# Optimizing an antibody Fv against peptidyl-tRNA hydrolase, one substitution at a time

Target, peptidyl-tRNA hydrolase (possibly one domain of it): MSTKQAVVVRTDLGMGTGKLAAQVAHASLSAYEDTGAKTRRAWKGEGQTKVVLKAAGESQVFELADRAGREGLPHAVIRDAGRTQLDSGTVTTLAVGPGEESTVDKVTGDLSLY

Starting antibody Fv, heavy and light variable domains: VH: QVQLVQSGAEVKKPGASVKVSCKASGYTFDDYDINWVRQAPGQGLEWMGWIVDDYEPPNYAQKVQGRVTMTADTSTSTAYMDLRSLRSDDTAVYYCARQELPPGSYYYIGMAVWGQGTTVTVSS VL: DIVMTQTPLSLSVTPGQPASISCKSSQSLDPPYRPTKLYWYLQKPGQPPQLLIYEVSKRFSGVPDRFSGSGSGTDFTLKISRVEAEDVGIYYCMQNLNNLPTFGQGTKVEIK

In silico complex, binder last:
Amino acid sequence: MSTKQAVVVRTDLGMGTGKLAAQVAHASLSAYEDTGAKTRRAWKGEGQTKVVLKAAGESQVFELADRAGREGLPHAVIRDAGRTQLDSGTVTTLAVGPGEESTVDKVTGDLSLY
Amino acid sequence: QVQLVQSGAEVKKPGASVKVSCKASGYTFDDYDINWVRQAPGQGLEWMGWIVDDYEPPNYAQKVQGRVTMTADTSTSTAYMDLRSLRSDDTAVYYCARQELPPGSYYYIGMAVWGQGTTVTVSS
Amino acid sequence: DIVMTQTPLSLSVTPGQPASISCKSSQSLDPPYRPTKLYWYLQKPGQPPQLLIYEVSKRFSGVPDRFSGSGSGTDFTLKISRVEAEDVGIYYCMQNLNNLPTFGQGTKVEIK
Repeated sequence: MSTKQAVVVRTDLGMGTGKLAAQVAHASLSAYEDTGAKTRRAWKGEGQTKVVLKAAGESQVFELADRAGREGLPHAVIRDAGRTQLDSGTVTTLAVGPGEESTVDKVTGDLSLY
Repeated sequence: QVQLVQSGAEVKKPGASVKVSCKASGYTFDDYDINWVRQAPGQGLEWMGWIVDDYEPPNYAQKVQGRVTMTADTSTSTAYMDLRSLRSDDTAVYYCARQELPPGSYYYIGMAVWGQGTTVTVSS
Repeated sequence: DIVMTQTPLSLSVTPGQPASISCKSSQSLDPPYRPTKLYWYLQKPGQPPQLLIYEVSKRFSGVPDRFSGSGSGTDFTLKISRVEAEDVGIYYCMQNLNNLPTFGQGTKVEIK
């Protein structure tokens, strides 16, 4: 089984590099924690392949999260805690997967690489 | 049919150890996590831990941390819970339970398949 | 550990009447990044627990639609629209926010 995880970031927020990296890491871990044993084993054994993709705004993030749920993929929507200039609870990132590559692509395959 | 069949009742003295087995059938054993949940007489449910494959450390409830070891033998499709340094308040029915993955799903939705329970009595 | 507090601890219901069970958590279960991991289980007399509800409000396969779950944050509710004799048992809520599940104390539902 070829596996991957897609992490979708909002480019409309202007996050600094460090904040973006932290939000991606948080999303990746949170989605992984819900993943079934077979998929966890495969993804870790294949090097935890990830792609980072762009979303235009909050509504697209929720649409993708909903689609991930319908495809049976683990997913996590990350909200900022309000420590920065972003409003508390601002949606920043979404992780989709890990899962079979073809299934992840059904959700995020049309998105551009970051 | 997916089934979990547990070993029989055990009577132990304080300070001893007990090892409860949970034999799985009807599915690919190492594709799912097994949880252990216990229930003292007349009391509620208490989650004890879950066993992960060889790629992750097991996860245990704080109350039993240091006294429990959960293992699995893929060749026999059997999970084990070894509880050491038994005390009278470890008297309980011990359940194994499998997390459920709906068809076409990659993530768990709860413990849907349970073993029949194993009564462990710790008394002088 | 997240403490789950159920009320009432015991409920006696005339058949056909509704029942409502509250479950409160010691901290918010609305995670910033995943679906809310709040579950309801039923343990009928002499049986292992059975899964009723996951993700606050989703019924597990085969669970009758008279069972419904709702809530958010720290406050969650299981409702039985019309209690039947087969619904007798102890109901537990459970959370799994940080992969350290904890159960409520249980609510015993009996028929009057």

All structures and binding effects here are computed estimates, and experiments would be needed to confirm them. Antibody residues are numbered sequentially along each chain.

The site is centered on a target helix that carries acids (E33, D34) and then a basic stretch (K38, R40, R41, K44). Beside it lie the G72-L73-P74 loop and a strand with H75 and V77. In the starting model, heavy-chain D31, D33 and E56 faced the basic stretch, heavy-chain Y106, Y107 and Y108 covered the loop and the helix start, and light-chain R34 and K37 paired with E33 and D34. Each step below was tried on the running best.

## Step 1: heavy-chain D31N, Y106K and Y108A, with light-chain N99Y

Together, these four substitutions were predicted to impair binding severely, so the starting design stayed the running best. Before the change, heavy-chain D31 formed a salt bridge with target R41, Y106 touched T39 and L73, and Y108 reached the backbone of A37. Light-chain N99 made only slight contact with E33. The variant could not be placed reliably on the target, so its new contacts are unknown. Swapping the acid D31 for neutral asparagine probably weakened the attraction to R41, but nothing here isolates any one substitution.

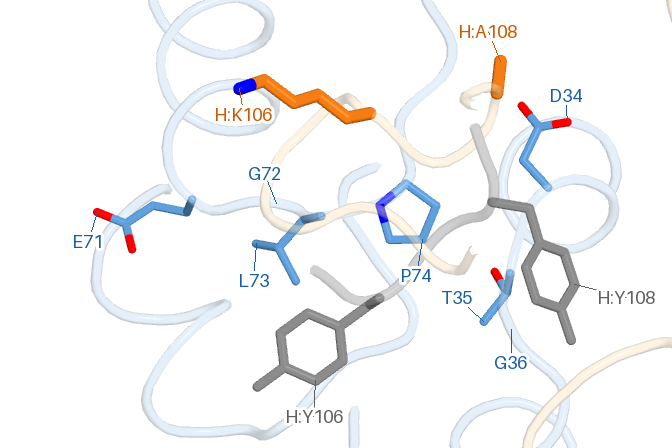
Heavy-chain Y106K and Y108A laid onto the earlier design's pose, near target D34, G36, G72, L73 and P74; old side chains are gray, new ones orange and target residues blue. Dashes in these pictures mark polar contacts in a single prediction; the description keeps to bonds found in a majority of the models.

## Step 2: heavy-chain D33L

This single substitution was predicted to bind more weakly, and it was not kept. D33, in CDR-H1, had formed a salt bridge with target R40. L33 made no lasting contact with the target. The likely reason is charge: leucine cannot pair with an arginine.

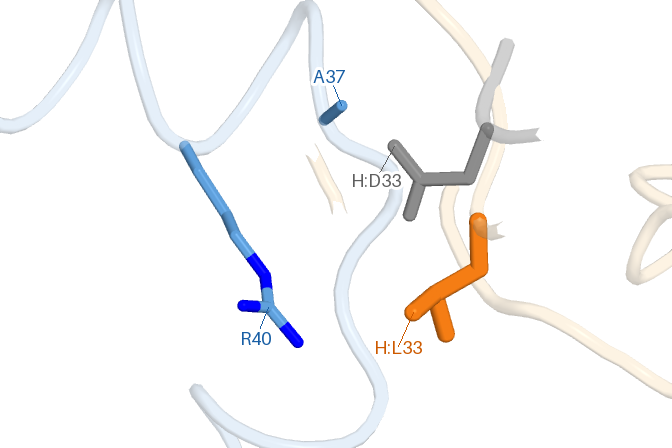
Heavy-chain D33L, with target A37 and R40.

## Step 3: light-chain P35R

With this substitution in CDR-L1, the design was predicted to bind more tightly, and it became the running best. P35 had made only glancing contact with target H75. R35 lay against H75 and added a salt bridge with D34. Neighboring light-chain P32 also gained contact with V77 and a hydrogen bond from its backbone to R79. A long, positively charged side chain plausibly suits this spot because an acid is within reach.

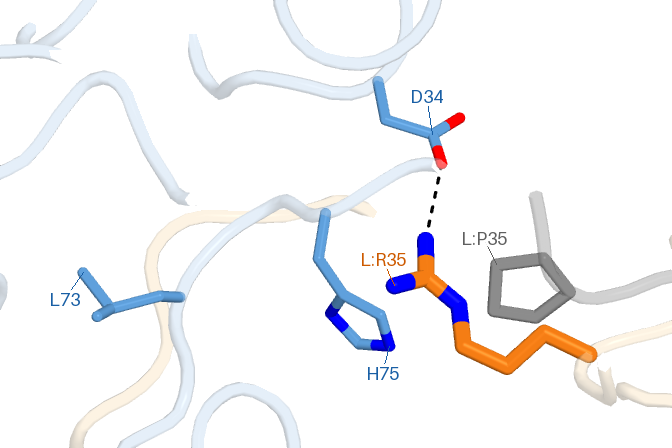
Light-chain P35R, with target D34, L73 and H75.

## Step 4: heavy-chain V52Q, D54P and Y107I, with light-chain R34K

The combination was predicted to improve binding and was carried forward. Heavy-chain I107 gave up Y107's contact with target D34 but still covered G72, L73 and P74. Q52 exchanged V52's contact with A37 for a light touch on R40, while position 54 had no lasting contact before or after. Light-chain K34 kept the salt bridge that R34 had been making with D66, as expected when one basic residue replaces another. Heavy-chain D53, itself unchanged, gained a salt bridge with R40. The gain belongs to the set, since no substitution was tested alone.

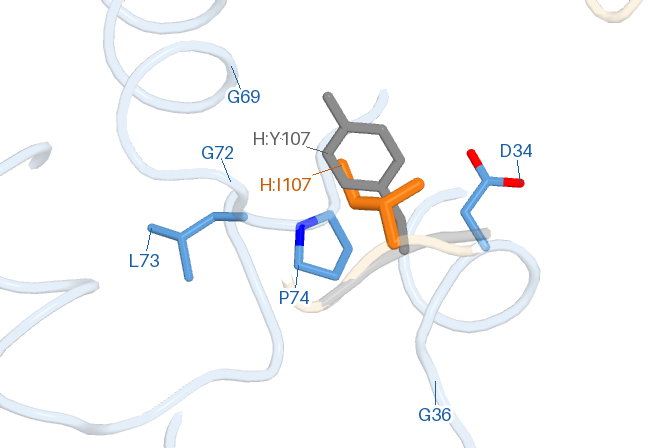
Heavy-chain Y107I, with target D34, G36, G72, L73 and P74.

## Step 5: heavy-chain D53T

Here the variant was predicted to bind more tightly and became the running best, even though a salt bridge disappeared. D53, in CDR-H2, had paired with target R40, whereas T53 made no lasting contact. Heavy-chain Q52 now hydrogen-bonded to R40, and E56 formed a salt bridge with it. Y55 lost its side-chain contact with K44. One plausible reading is that D53 was dispensable because its neighbors could satisfy R40.

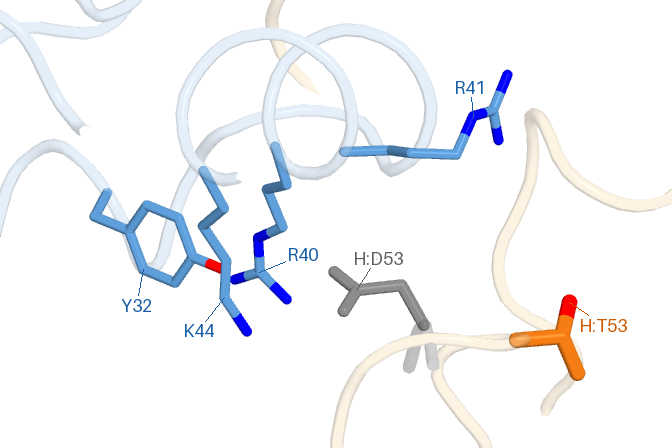
Heavy-chain D53T, with target Y32, R40, R41 and K44.

## Step 6: heavy-chain G104L, Y106L and I107E, with light-chain R35F

This group was predicted to bind far more weakly, and the running best did not change. Heavy-chain I107 had rested against target G72, L73 and P74, Y106 had contacted T39 and hydrogen-bonded to T103, and G104 had sat at the edge of E71 and G72. Light-chain R35 had paired with D34. No reliable placement was found for the variant, so its contacts cannot be compared. A charged glutamate is a poor match for the greasy surface of L73 and P74, which may have contributed, but the four effects cannot be separated.

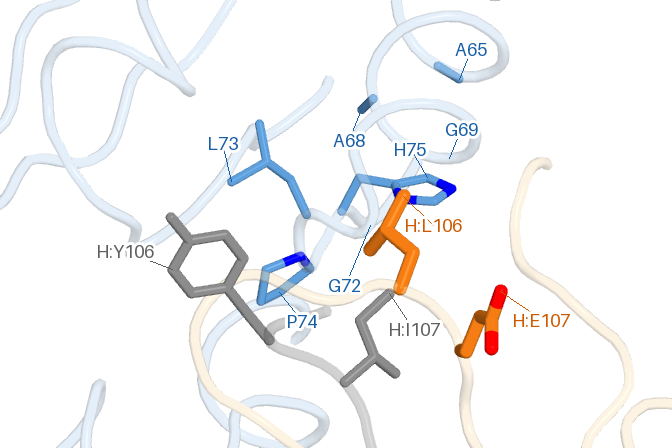
Heavy-chain Y106L and I107E laid onto the earlier design's pose, near target A65, G72, L73, P74 and H75.

## Step 7: heavy-chain E56D and Y106N

As a pair, these substitutions were predicted to improve binding, and both were kept. D56 held on to E56's hydrogen bond with target Y32 and its salt bridge with R40, and added one with K44. N106 lost Y106's broad contacts with L73, P74 and G99, yet preserved the backbone pairing with G36 and G72. Its side chain also hydrogen-bonded to T39 and to the backbone of G36. A small polar side chain may suit this polar pocket better than a bulky ring, though the pair was never split.

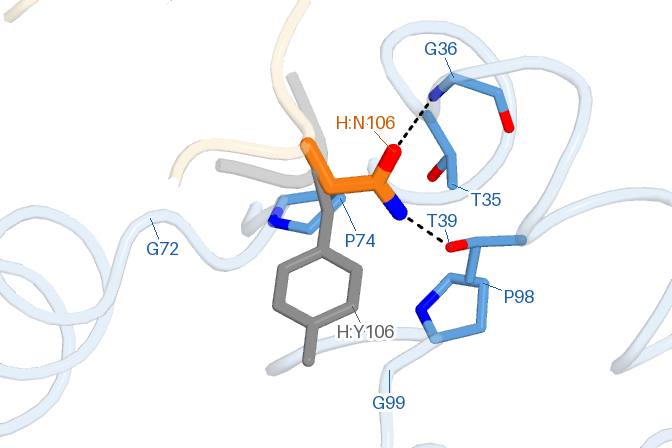
Heavy-chain Y106N, with target T35, G36, T39, G72, P74, P98 and G99.

## Step 8: heavy-chain D31K, D56E, P58D and G110A

Taken together, these four were predicted to bind more weakly, and none was carried forward. D31 had contacted target K38 and formed a salt bridge with R41; K31 had only a backbone pairing with A37. E56 kept the salt bridge with K44 but lost Y32 and R40. Positions 58 and 110 had no lasting contact in either version. Elsewhere, heavy-chain D30 picked up a salt bridge with R41, and light-chain R35 moved off H75. Placing a lysine near K38 and R41 probably brought like charges together, but its share of the loss is unknown.

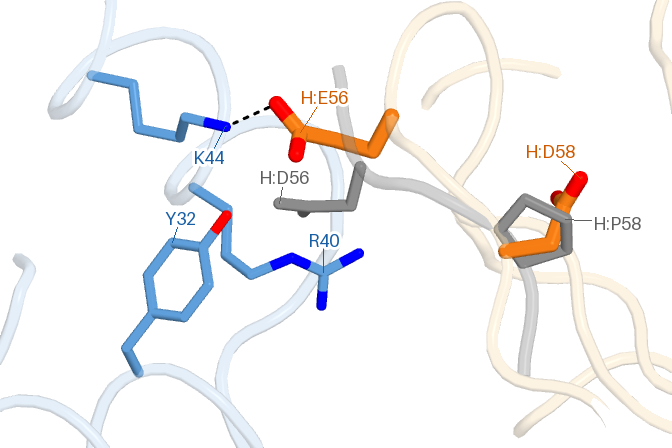
Heavy-chain D56E and P58D, with target Y32, R40 and K44.

## Step 9: heavy-chain Y108V with light-chain N99S

Predicted binding was essentially unchanged by this pair, and the running best was retained. Heavy-chain Y108 had touched target T35 and G36, and its side chain had hydrogen-bonded to the backbone of A37. V108 lost those contacts but kept the backbone pairing with D34. Light-chain S99 lost N99's hydrogen bond to E33. The preserved backbone pairing may explain why losing the tyrosine ring cost so little.

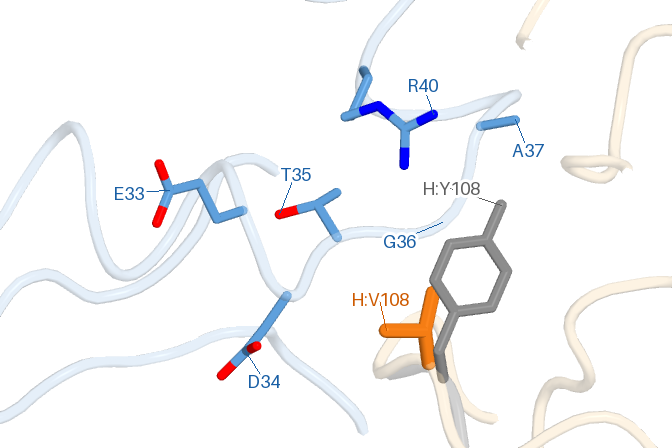
Heavy-chain Y108V, with target E33, D34, T35, G36, A37 and R40.

## Step 10: heavy-chain Y55W

This substitution was predicted to bind about as well as the running best, which stayed in place. Y55, in CDR-H2, lay against target R41, and its backbone hydrogen-bonded to K44. W55 did both as well. One large aromatic replaced another, so the similar result is unsurprising.

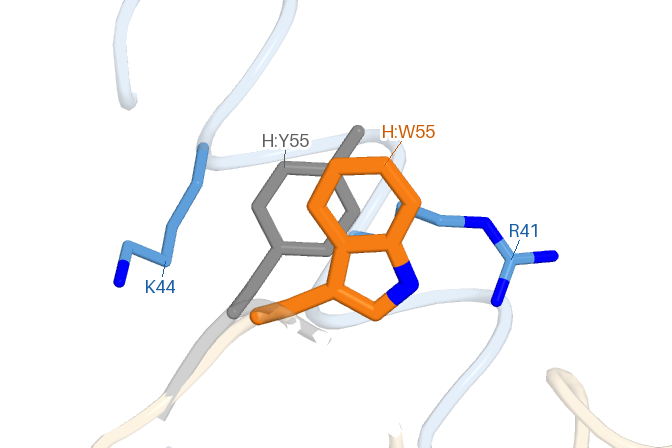
Heavy-chain Y55W, with target R41 and K44.

## Step 11: heavy-chain D31T, D33L and P54T, with light-chain Y33T

The combination was predicted to impair binding severely, and it was dropped. Heavy-chain D31 and D33 had formed salt bridges with target R41 and R40, while P54 had no lasting contact. Light-chain Y33 had rested against F62, A65 and V77 and hydrogen-bonded to D66. The variant gave no dependable pose. Removing two acids that faced arginines is a likely part of the cause, but the shortened light-chain residue was changed at the same time.

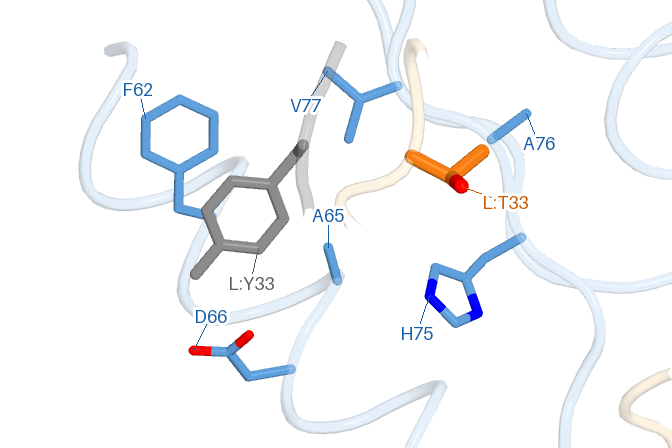
Light-chain Y33T laid onto the earlier design's pose, near target F62, A65, D66, H75 and V77.

## Step 12: light-chain R35T

Alone, this substitution was predicted to bind far more weakly, and R35 was retained. In the running best, R35 lay against target H75; T35 had no lasting contact. Nearby, light-chain P32 exchanged its contacts with V77 and R79 for a backbone pairing with R79, and Y33 shifted from F62 toward I78. Threonine is probably too short to replace arginine's reach.

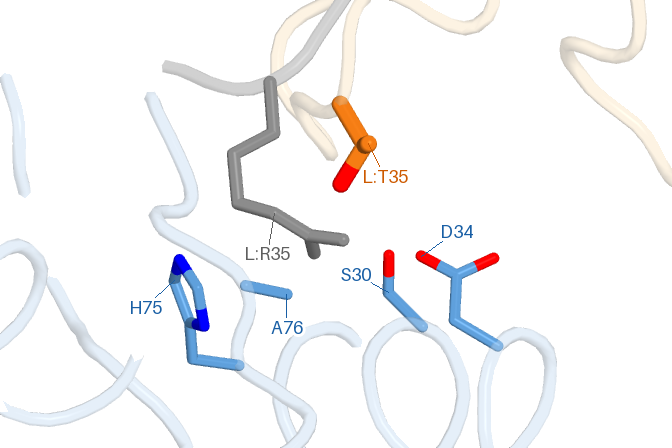
Light-chain R35T, with the old binder laid onto the new pose, near target S30, D34, H75 and A76.

## Step 13: heavy-chain Y108H

Histidine at this position was predicted to impair binding severely, and Y108 was kept. The backbone pairing between Y108 and target D34 was gone, replaced by a hydrogen bond from H108's side chain to D34's backbone. The whole pose shifted: heavy-chain N106 lost its backbone pairing with G36 and its bond to T39, and I107 moved off G72. Since V108 in step 9 kept the D34 pairing and this variant did not, that pairing may matter more than the tyrosine ring.

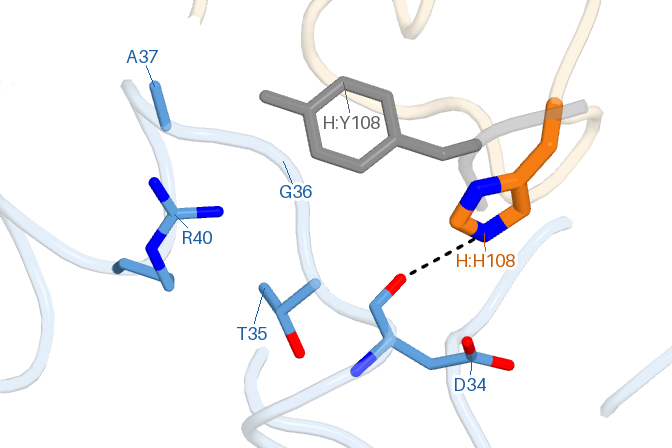
Heavy-chain Y108H, with target D34, T35, G36, A37 and R40.

## Step 14: heavy-chain D30S with light-chain Y33R

The pair was predicted to bind far more weakly and was not kept. Heavy-chain S30 preserved D30's backbone hydrogen bond to target R41. Light-chain R33 only grazed D66 and V77, where Y33 had contacted F62, A65, D66 and V77. Light-chain P32 also lost its hydrogen bond to R79. Arginine is probably a poor substitute for an aromatic ring against this greasy surface, although the two substitutions were not tested separately.

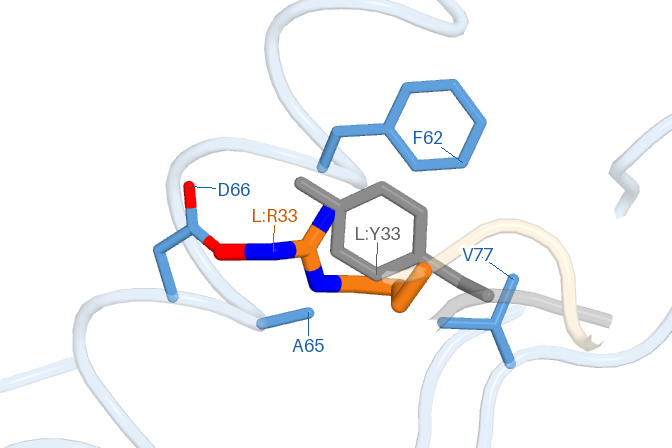
Light-chain Y33R, with target F62, A65, D66 and V77.

## Step 15: heavy-chain I107T

On its own, this substitution was predicted to bind far more weakly, leaving I107 in the running best. I107 had lain firmly against target G72, L73 and P74, but T107 made only faint contact there. Light-chain R35 also lost its contact with H75, while heavy-chain Y55 gained one with K44. Threonine is smaller and more polar than isoleucine, which probably weakened the fit to L73 and P74.

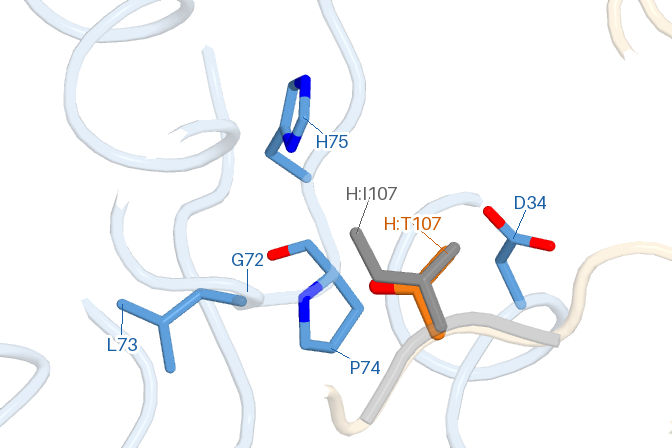
Heavy-chain I107T, with target D34, G72, L73, P74 and H75.

## Step 16: light-chain Y33H

This last substitution was predicted to bind more weakly, so Y33 stayed. H33 kept Y33's contacts with target F62 and V77 and the hydrogen bond to D66, but lost A65. Light-chain R35 also came away from H75. Histidine's smaller, more polar ring may cover the greasy patch less well.

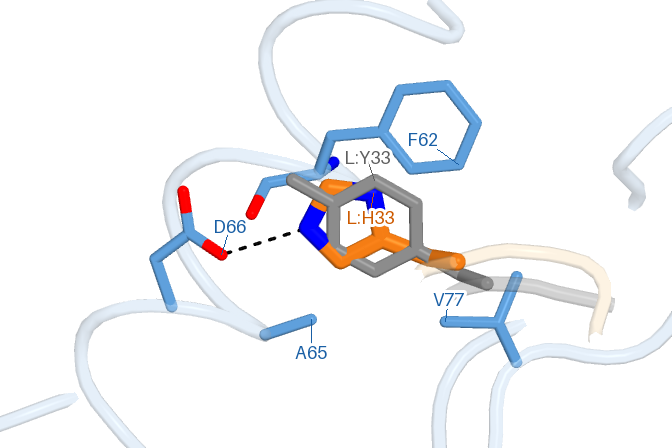
Light-chain Y33H, with target F62, A65, D66 and V77.

## The overall best

The best design was the one reached at step 7. It was predicted to bind far more tightly than the start, with a confidently modelled interface. It carries heavy-chain V52Q, D53T, D54P, E56D, Y106N and Y107I, and light-chain R34K and P35R.

Final design: VH: QVQLVQSGAEVKKPGASVKVSCKASGYTFDDYDINWVRQAPGQGLEWMGWIQTPYDPPNYAQKVQGRVTMTADTSTSTAYMDLRSLRSDDTAVYYCARQELPPGSNIYIGMAVWGQGTTVTVSS VL: DIVMTQTPLSLSVTPGQPASISCKSSQSLDPPYKRTKLYWYLQKPGQPPQLLIYEVSKRFSGVPDRFSGSGSGTDFTLKISRVEAEDVGIYYCMQNLNNLPTFGQGTKVEIK

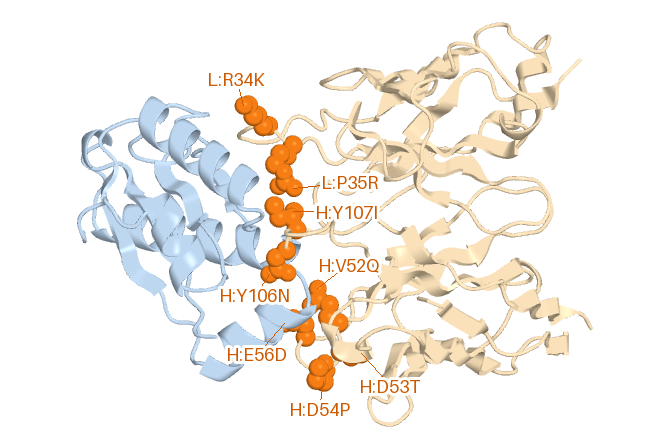
The whole final complex, with the target in pale blue, the binder in pale orange and side chains that differ from the start as orange spheres.

## What this target wants from a binder

The predictions favor acids facing the target's basic stretch, but only where they are needed. Heavy-chain D33 has the clearest support, because leucine alone weakened predicted binding. D31 and D56 also suit the site, though their replacements were tested only in groups. Position 53 did better with threonine than with aspartate.

Against the G72-L73-P74 loop, heavy-chain 107 should be greasy: isoleucine served well, and threonine alone was costly. At 106, asparagine looks favorable, with the caveat that it arrived alongside E56D. Position 108 seems to need its backbone pairing with D34 more than a particular ring; valine was tolerated (tested with light-chain N99S), but histidine was not. Position 55 accepted either tyrosine or tryptophan.

On the light chain, Y33 should stay aromatic and large, since even histidine was weaker. Position 35 favors arginine over both proline and threonine. A basic residue at 34 can pair with D66, though its effect was never isolated.

The things to avoid are losing the acid at heavy-chain 33, putting a polar residue at heavy-chain 107, and shortening light-chain R35. Adding positive charge near K38 and R41 also looks unwise, though that evidence comes from a group of substitutions.